Side-chain swaps in a minibinder against a PadR-type regulator

The target is a transcription regulator PadR N-terminal domain-containing protein from Pseudomonadota.

Target sequence: MSRAARKGGMHLAAFSLLLLAERGRHGLALHEGVNALLHESLQIDAGNLYRVLRDMEERGVVTSEWDTQGAGPARRVYAITPAGRKELAAWREDILARRQAFEVFLARYEDLEEPSS

Starting binder sequence: PDYSGLSKKEKDELKNKLYEEYVKKSRESVTKAQKELSPKQFKEFLKARDKADNRFIDELEKID

Modelled complex:
Amino acid sequence: MSRAARKGGMHLAAFSLLLLAERGRHGLALHEGVNALLHESLQIDAGNLYRVLRDMEERGVVTSEWDTQGAGPARRVYAITPAGRKELAAWREDILARRQAFEVFLARYEDLEEPSS
Amino acid sequence: PDYSGLSKKEKDELKNKLYEEYVKKSRESVTKAQKELSPKQFKEFLKARDKADNRFIDELEKID
């Protein structure tokens, strides 16, 4: 696992790419969108997200451009690339495997003998 | 600065605040530069902005 994956969890890249596959987004919207998908105990800080976005852009998984064409303030907009879509598909497979393992864990936990007996 | 006295929650809140302030200032700066600079000057401005953004991300990491 990369250091970035350990610190931010692998889910930051996966959830970011998922939202960017739906549409381009500026950084504040992406941060809010990722946190809206996560349980309140799993919220991510903006610094972690920005570091993940920088790493993904360096790897060609996302791109960013300043959008200066609107009437409002300029915004840096992130977009997924074809390489990013391949990585997103790989995240899907990783998440499926993890979900299966978590379900096994919970089933075994629910089978534990109650201590009050 | 010394962040060792902050809890994880306090560090995360500080990073979010600094990020929001930085993004707002960055948007204002880019918006002004677009209006005031020639296309060639604006391209150079955006290169400098990218470098500043990378430094900012590195500074946020130091809060951890």
């Amino acid at each position: 696992m990369s250091r970035a994956a350990r610190k931010g969890g692998m889910h930051l890249a996966a959830f970011s790419l998922l939202l960017l596959a739906e549409r381009g987004r500026h950084g504040l919207a992406l941060h809010e969108g990722v946190n809206a998908l996560l349980h309140e105990s799993l919220q991510i800080d903006a610094g972690n997200l920005y570091r993940v976005l920088r790493d993904m852009e360096e790897r060609g998984v996302v791109t960013s451009e300043w959008d200066t064409q609107g009437a409002g303030p300029a915004r840096r907009v992130y977009a997924i690339t074809p390489a990013g879509r391949k990585e997103l598909a790989a995240w899907r497979e990783d998440i499926l495997a993890r979900r299966q393992a978590f379900e096994v864990f919970l089933a075994r936990y629910e089978d534990l003998e109650e201590p009050s007996s | 600065p010394d962040y060792s006295g902050l809890s994880k929650k306090e560090k995360d809140e500080l990073k979010n605040k600094l990020y929001e302030e930085y993004v707002k200032k960055s948007r204002e700066s880019v918006t002004k530069a677009q209006k005031e600079l020639s296309p060639k000057q604006f391209k150079e401005f955006l290169k400098a902005r990218d470098k500043a953004d990378n430094r900012f991300i590195d500074e946020l990491e130091k809060i951890d």

All structures and effects on binding described here are computed predictions, not measurements.

The starting binder is the first reference. Its Asp12 lies against target Asp45, and its Val30 against target Trp66 and Ala74. How does p.Asp12Glu/p.Val30Leu compare?

Result: It ranks lower, with no reliable placement on the target. Keeping a negative charge beside Asp45 while lengthening both side chains may cause crowding, but neither swap can be singled out.

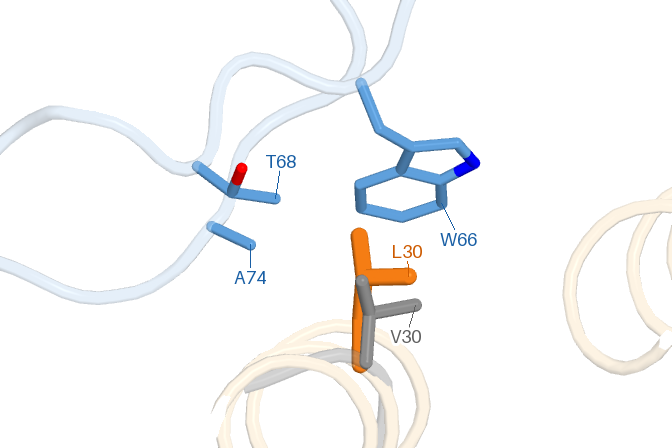
p.Val30Leu, laid onto the earlier design's pose, with the old side chain gray, the new one orange, and target Trp66, Thr68 and Ala74 blue. In every panel, a dashed line is a polar contact in that particular model; the description keeps to bonds found in a majority of the models.

Binder Asp12 faces the like-charged target Asp45, and Gln34 touches target Thr68. What does p.Asp12Ser/p.Gln34His do?

Result: Predicted affinity increases, and this becomes the reference. Ser12 hydrogen-bonds to Asp45, His34 keeps the Thr68 contact, and binder Glu61 and Asp64 gain salt bridges to target Arg54 and Arg51, respectively. Trading repulsion for a hydrogen bond plausibly helps, though the swaps are not separated.

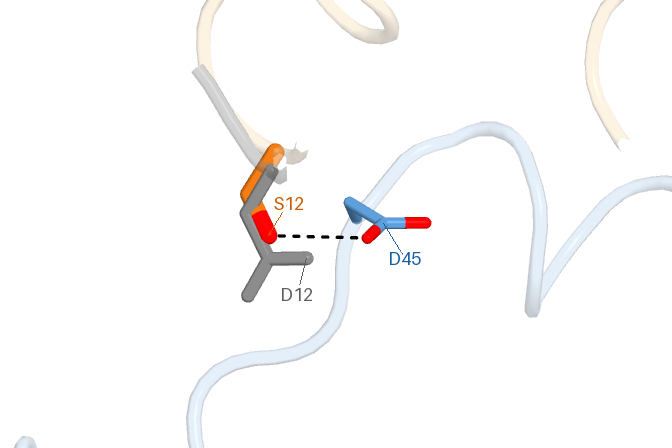
p.Asp12Ser beside target Asp45.

In the binder's second helix, Asp53 forms a salt bridge with target Arg76, and Glu61 with target Arg51 and Arg54. What follows from p.Asp53Glu/p.Glu61Gln?

Result: The variant ranks about level, so the reference stays. Glu53 still pairs with Arg76. Gln61 gives up its salt bridges but hydrogen-bonds to the backbone of target Gly47, which may compensate.

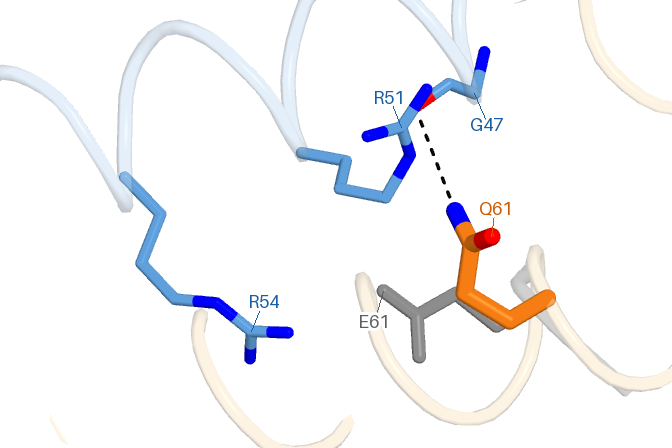
p.Glu61Gln with target Gly47, Arg51 and Arg54.

Arg27, in the binder's first helix, hydrogen-bonds to target His26 and rests against target Ala74 and Arg75. How does p.Arg27Glu fare?

Result: It is predicted to bind more tightly and becomes the reference. Glu27 loses the His26 bond and lies against target Trp66, Ala74 and Arg75. An acid probably suits the positive Arg75 better than another arginine does.

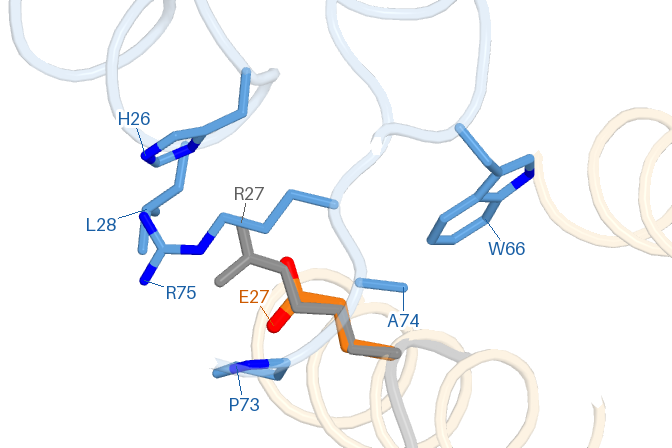
p.Arg27Glu among target His26, Trp66, Ala74 and Arg75.

With binder Glu27 against target Trp66, Ala74 and Arg75, what is the effect of p.Glu27Leu?

Result: The variant scores far below the reference, and its binding position is uncertain. Leucine offers no charge to complement Arg75, which suggests that hydrophobic bulk is not enough here.

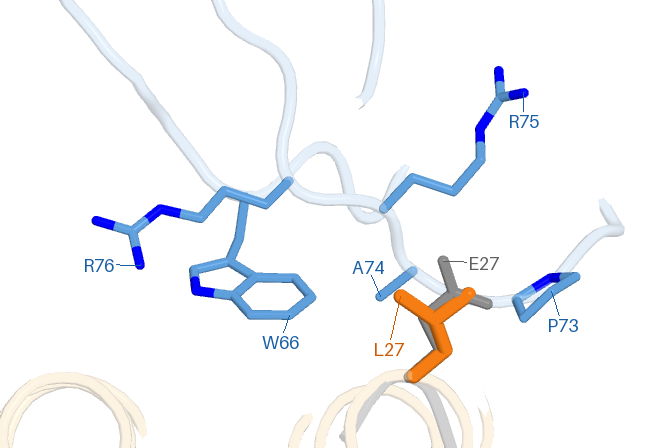
p.Glu27Leu near target Trp66, Ala74 and Arg75.

Binder Asp58 makes a salt bridge with target Arg54. What happens with p.Asp58Tyr?

Result: Predicted affinity is essentially unchanged, and the swap is not kept. Tyr58 finds no lasting partner, but binder Asp53 picks up a salt bridge to Arg54, perhaps covering the loss.

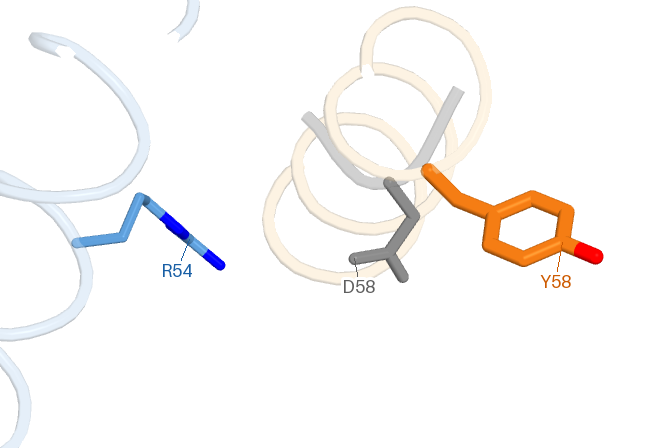
p.Asp58Tyr beside target Arg54.

Binder Asp50 pairs with target Arg76, while Leu60 only grazes target Gly47. Where does p.Asp50Asn/p.Leu60Asp rank?

Result: It ranks alongside the reference, which stands. Asn50 loses hold of the target, and Asp60 gains a salt bridge to target Arg51 while approaching the negative target Asp45. Binder Ser12 also loses its Asp45 contact, so gains and losses may cancel.

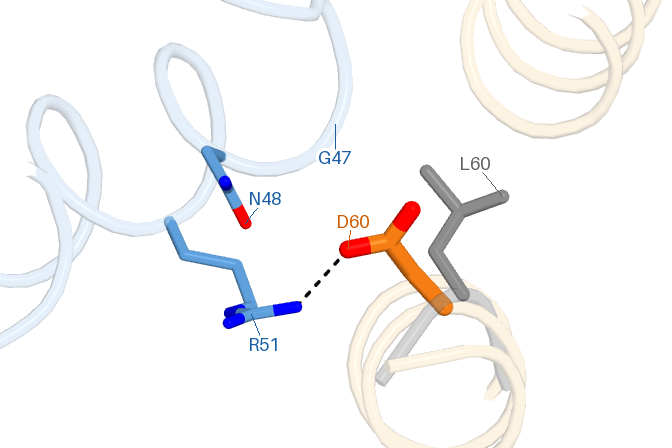
p.Leu60Asp with target Gly47, Asn48 and Arg51.

Binder Asn16 touches target Asp45 and hydrogen-bonds to the backbone of target Ala46, and Glu27 adjoins target Arg75. How does p.Asn16Glu/p.Glu27Arg perform?

Result: Predicted affinity decreases sharply, and no dependable complex emerges. Each swap puts a charge near a like charge on the target, so either or both could be responsible.

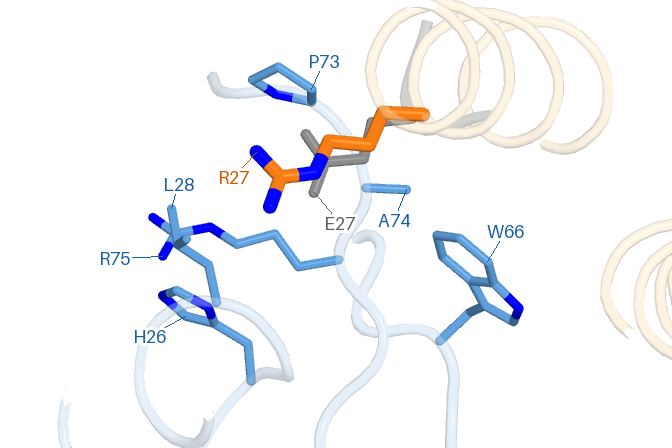
p.Glu27Arg among target His26, Trp66, Ala74 and Arg75.

Binder Ile57 nestles against target Tyr50 and Arg54. What does p.Ile57Leu change?

Result: The ranking hardly moves, and Ile57 is retained. Leu57 touches the same residues plus target Arg51, while binder Asp58 loses its salt bridge. The site appears to accept either hydrophobic shape.

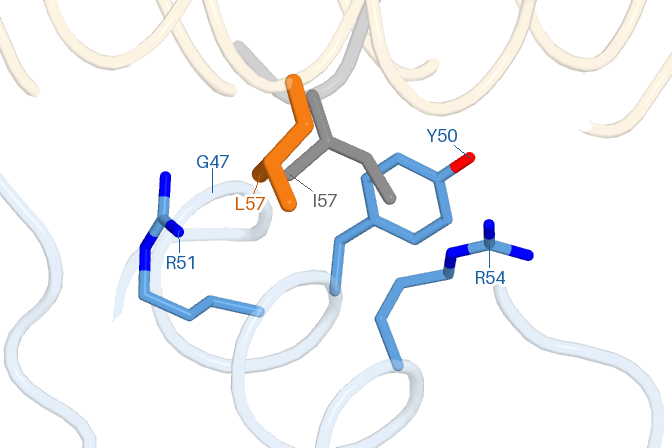
p.Ile57Leu with target Tyr50, Arg51 and Arg54.

Binder Phe42 contacts target Thr68, and Glu61 bridges target Arg51 and Arg54. What is expected of p.Phe42Leu/p.Glu61Asp?

Result: The pair is expected to hurt. Leu42 has no consistent target contact, and Asp61 pairs only with Arg51. Shorter reach is a plausible cause at either position.

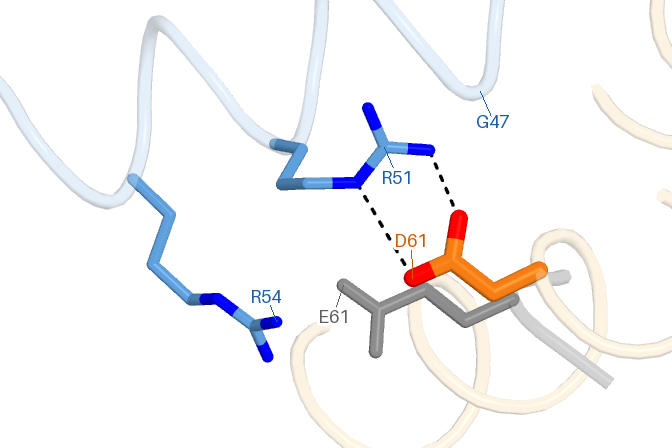
p.Glu61Asp with target Gly47, Arg51 and Arg54.

Binder Tyr19 touches target Leu28, Ala46 and Tyr50, hydrogen-bonding to the last, and Val30 meets target Trp66 and Ala74. How does p.Tyr19Leu/p.Val30Trp compare?

Result: It ranks far lower and cannot be placed with confidence. Tryptophan may be too large for the space beside Trp66, consistent with the earlier Leu30 variant, but both variants carry a second swap.

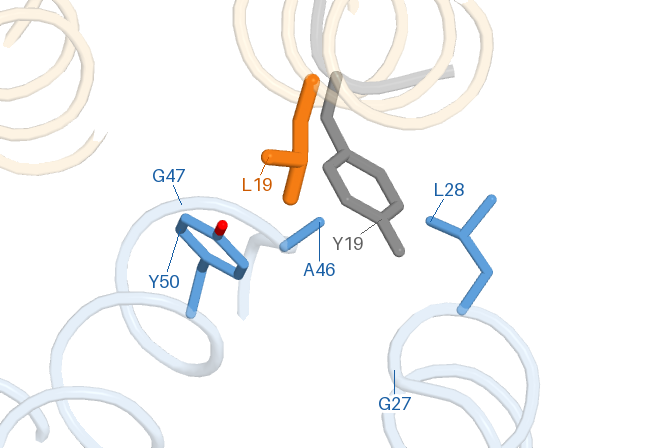
p.Tyr19Leu near target Leu28, Ala46 and Tyr50.

Binder Lys15 forms a salt bridge with target Asp45, and Glu27 sits by target Arg75. What comes of p.Lys15Asn/p.Glu27Leu?

Result: The variant is predicted to bind much more weakly, with no trustworthy arrangement of the chains. Leu27 alone already produces a large drop, so this says little about Asn15.

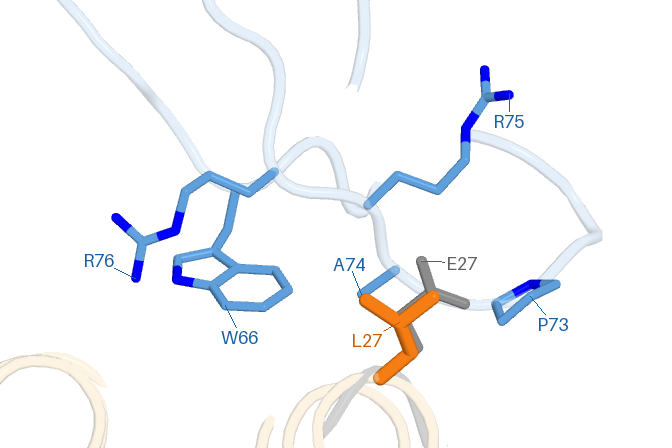
p.Glu27Leu with target Trp66, Ala74 and Arg75.

Binder Glu27 and Arg49 both touch target Trp66, and Glu27 also meets target Ala74 and Arg75. Where does p.Glu27Arg/p.Arg49Leu land?

Result: It scores below the reference. Leu49 preserves the Trp66 contact, and Arg27 regains its hydrogen bond to target His26. Returning a positive charge to the neighbourhood of Arg75 is the likelier cost, given the earlier single swap.

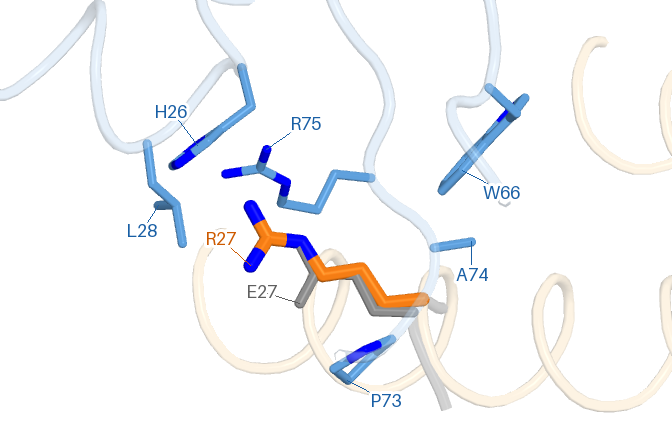
p.Glu27Arg near target His26, Ala74 and Arg75.

Binder Ser12 hydrogen-bonds to target Asp45, while Glu27 lies along target Trp66, Ala74 and Arg75. What about p.Ser12Asn/p.Glu27Val?

Result: These swaps are expected to hurt badly. Asn12 touches Asp45 without the hydrogen bond, and Val27 reaches only target Pro73. Losing the acid at position 27 probably matters, although Asn12 may contribute.

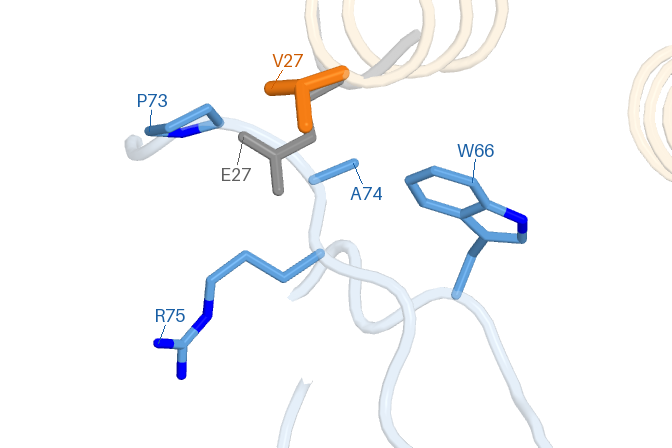
p.Glu27Val with target Trp66, Pro73, Ala74 and Arg75.

Binder Tyr19 spans target Leu28, Ala46 and Tyr50, and Arg49 leans on target Trp66. How does p.Tyr19Val/p.Arg49Gln fare?

Result: It ranks higher and becomes the reference. Val19 keeps Ala46 and Tyr50, though without a hydrogen bond, Gln49 keeps Trp66, and binder Ile57 gains contact with target Arg51. A smaller residue 19 may let the helices settle, or a neutral residue 49 may suit this arginine-rich surface; the credit cannot be divided.

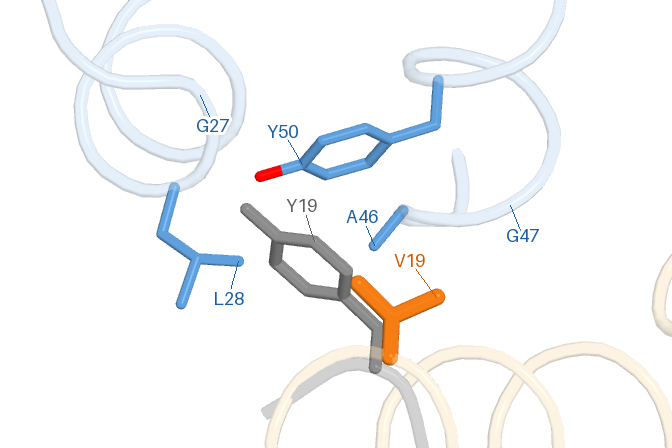
p.Tyr19Val near target Leu28, Ala46 and Tyr50.

Binder Asn16 contacts target Asp45 and the Ala46 backbone, and His34 touches target Thr68. What does p.Asn16Thr/p.His34Lys do?

Result: Predicted binding is much the same, and neither swap is kept. Thr16 preserves the backbone hydrogen bond and Lys34 still meets Thr68, which probably explains the tolerance.

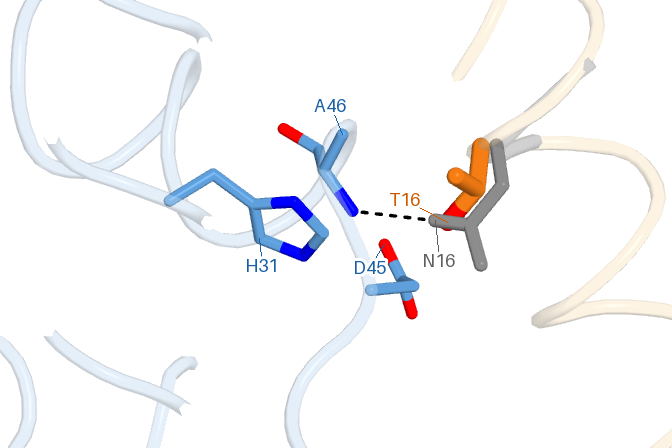
p.Asn16Thr with target His31, Asp45 and Ala46.

Binder Lys15 pairs with the oppositely charged target Asp45. What is the effect of p.Lys15Asp?

Result: The variant scores about even with the reference, which remains. Asp15 now faces a like charge but hydrogen-bonds to the backbone of target Gly47. Other packing is lost too, so the contacts do not fully explain the tie.

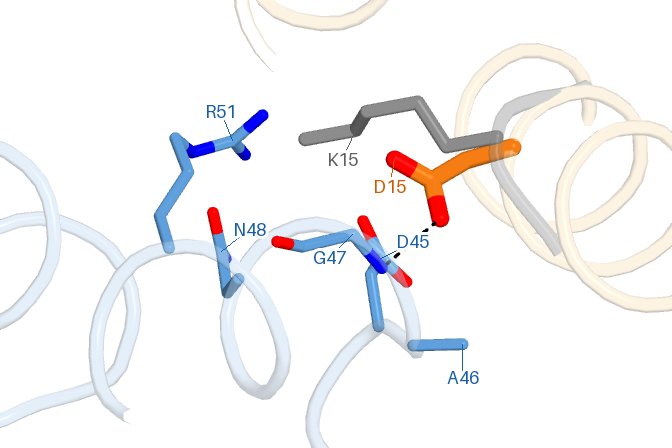
p.Lys15Asp near target Asp45, Ala46 and Gly47.

Binder Ser26 just brushes target Trp66, and binder Gln41 has no regular partner on the target. How does p.Ser26Thr/p.Gln41Lys rank?

Result: There is no clear shift, and the reference holds. Thr26 rests against Trp66 as binder Gln49 leaves it, possibly an even exchange. Lys41 also lacks a steady contact.

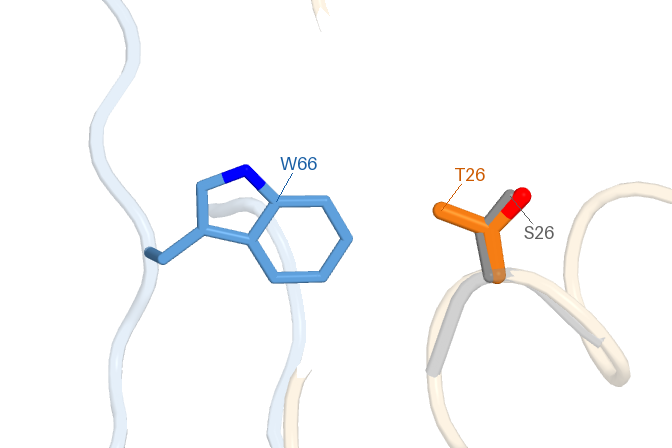
p.Ser26Thr beside target Trp66.

Binder Gln49 lies against target Trp66. What follows from p.Gln49Ser?

Result: Predicted affinity stays about the same, and Gln49 is retained. Ser49 no longer holds Trp66, suggesting that this contact is dispensable, though a salt bridge gained between binder Glu61 and target Arg51 may offset the loss.

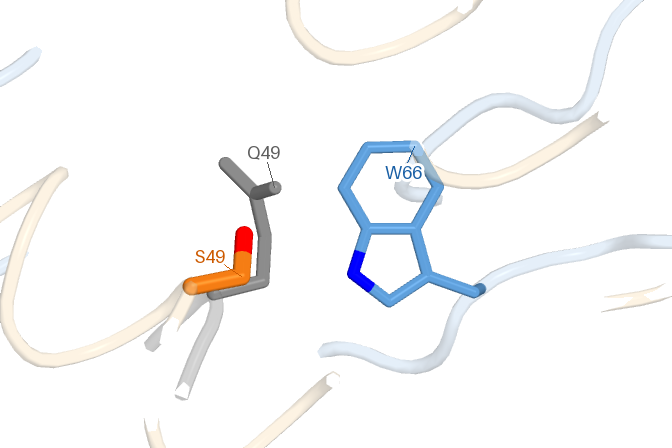
p.Gln49Ser beside target Trp66.

The best design overall carries p.Asp12Ser/p.Tyr19Val/p.Arg27Glu/p.Gln34His/p.Arg49Gln. It ranks far higher than the start, and its interface is predicted with confidence.

Final binder sequence: PDYSGLSKKEKSELKNKLVEEYVKKSEESVTKAHKELSPKQFKEFLKAQDKADNRFIDELEKID

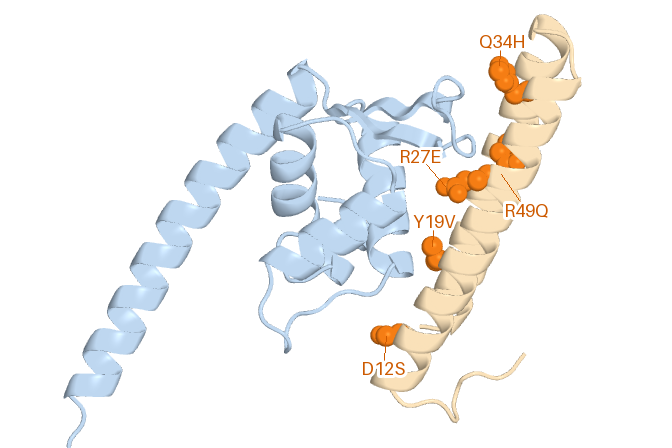
The whole final complex, with the target pale blue, the binder pale orange, and side chains that differ from the start as orange spheres.

The predictions most clearly favor glutamate at binder position 27, which in the final model forms a salt bridge with target Arg75. Elsewhere on the first helix, they favor a small neutral hydrogen-bonding residue at 12 for target Asp45, a polar residue at 16 for the target Ala46 backbone, and compact hydrophobic residues at 19, 23 and 30 against target Leu28, Tyr50 and Trp66. These preferences rest on paired swaps or on contacts alone.

On the second helix and the tail beyond it, the favored design offers acids to the target's arginines: Asp50 and Asp53 to Arg76, Asp58 and Glu61 to Arg54, and Asp64 to Arg51. Several can be replaced when other contacts form. Binder Phe42, Leu46 and Ile57 supply hydrophobic packing, and positions 15, 34 and 49 tolerate variety. The predictions disfavor arginine or an aliphatic residue at 27 and, less certainly, acids at 12 or 16, extra bulk at 30, and shortening 42 and 61 together.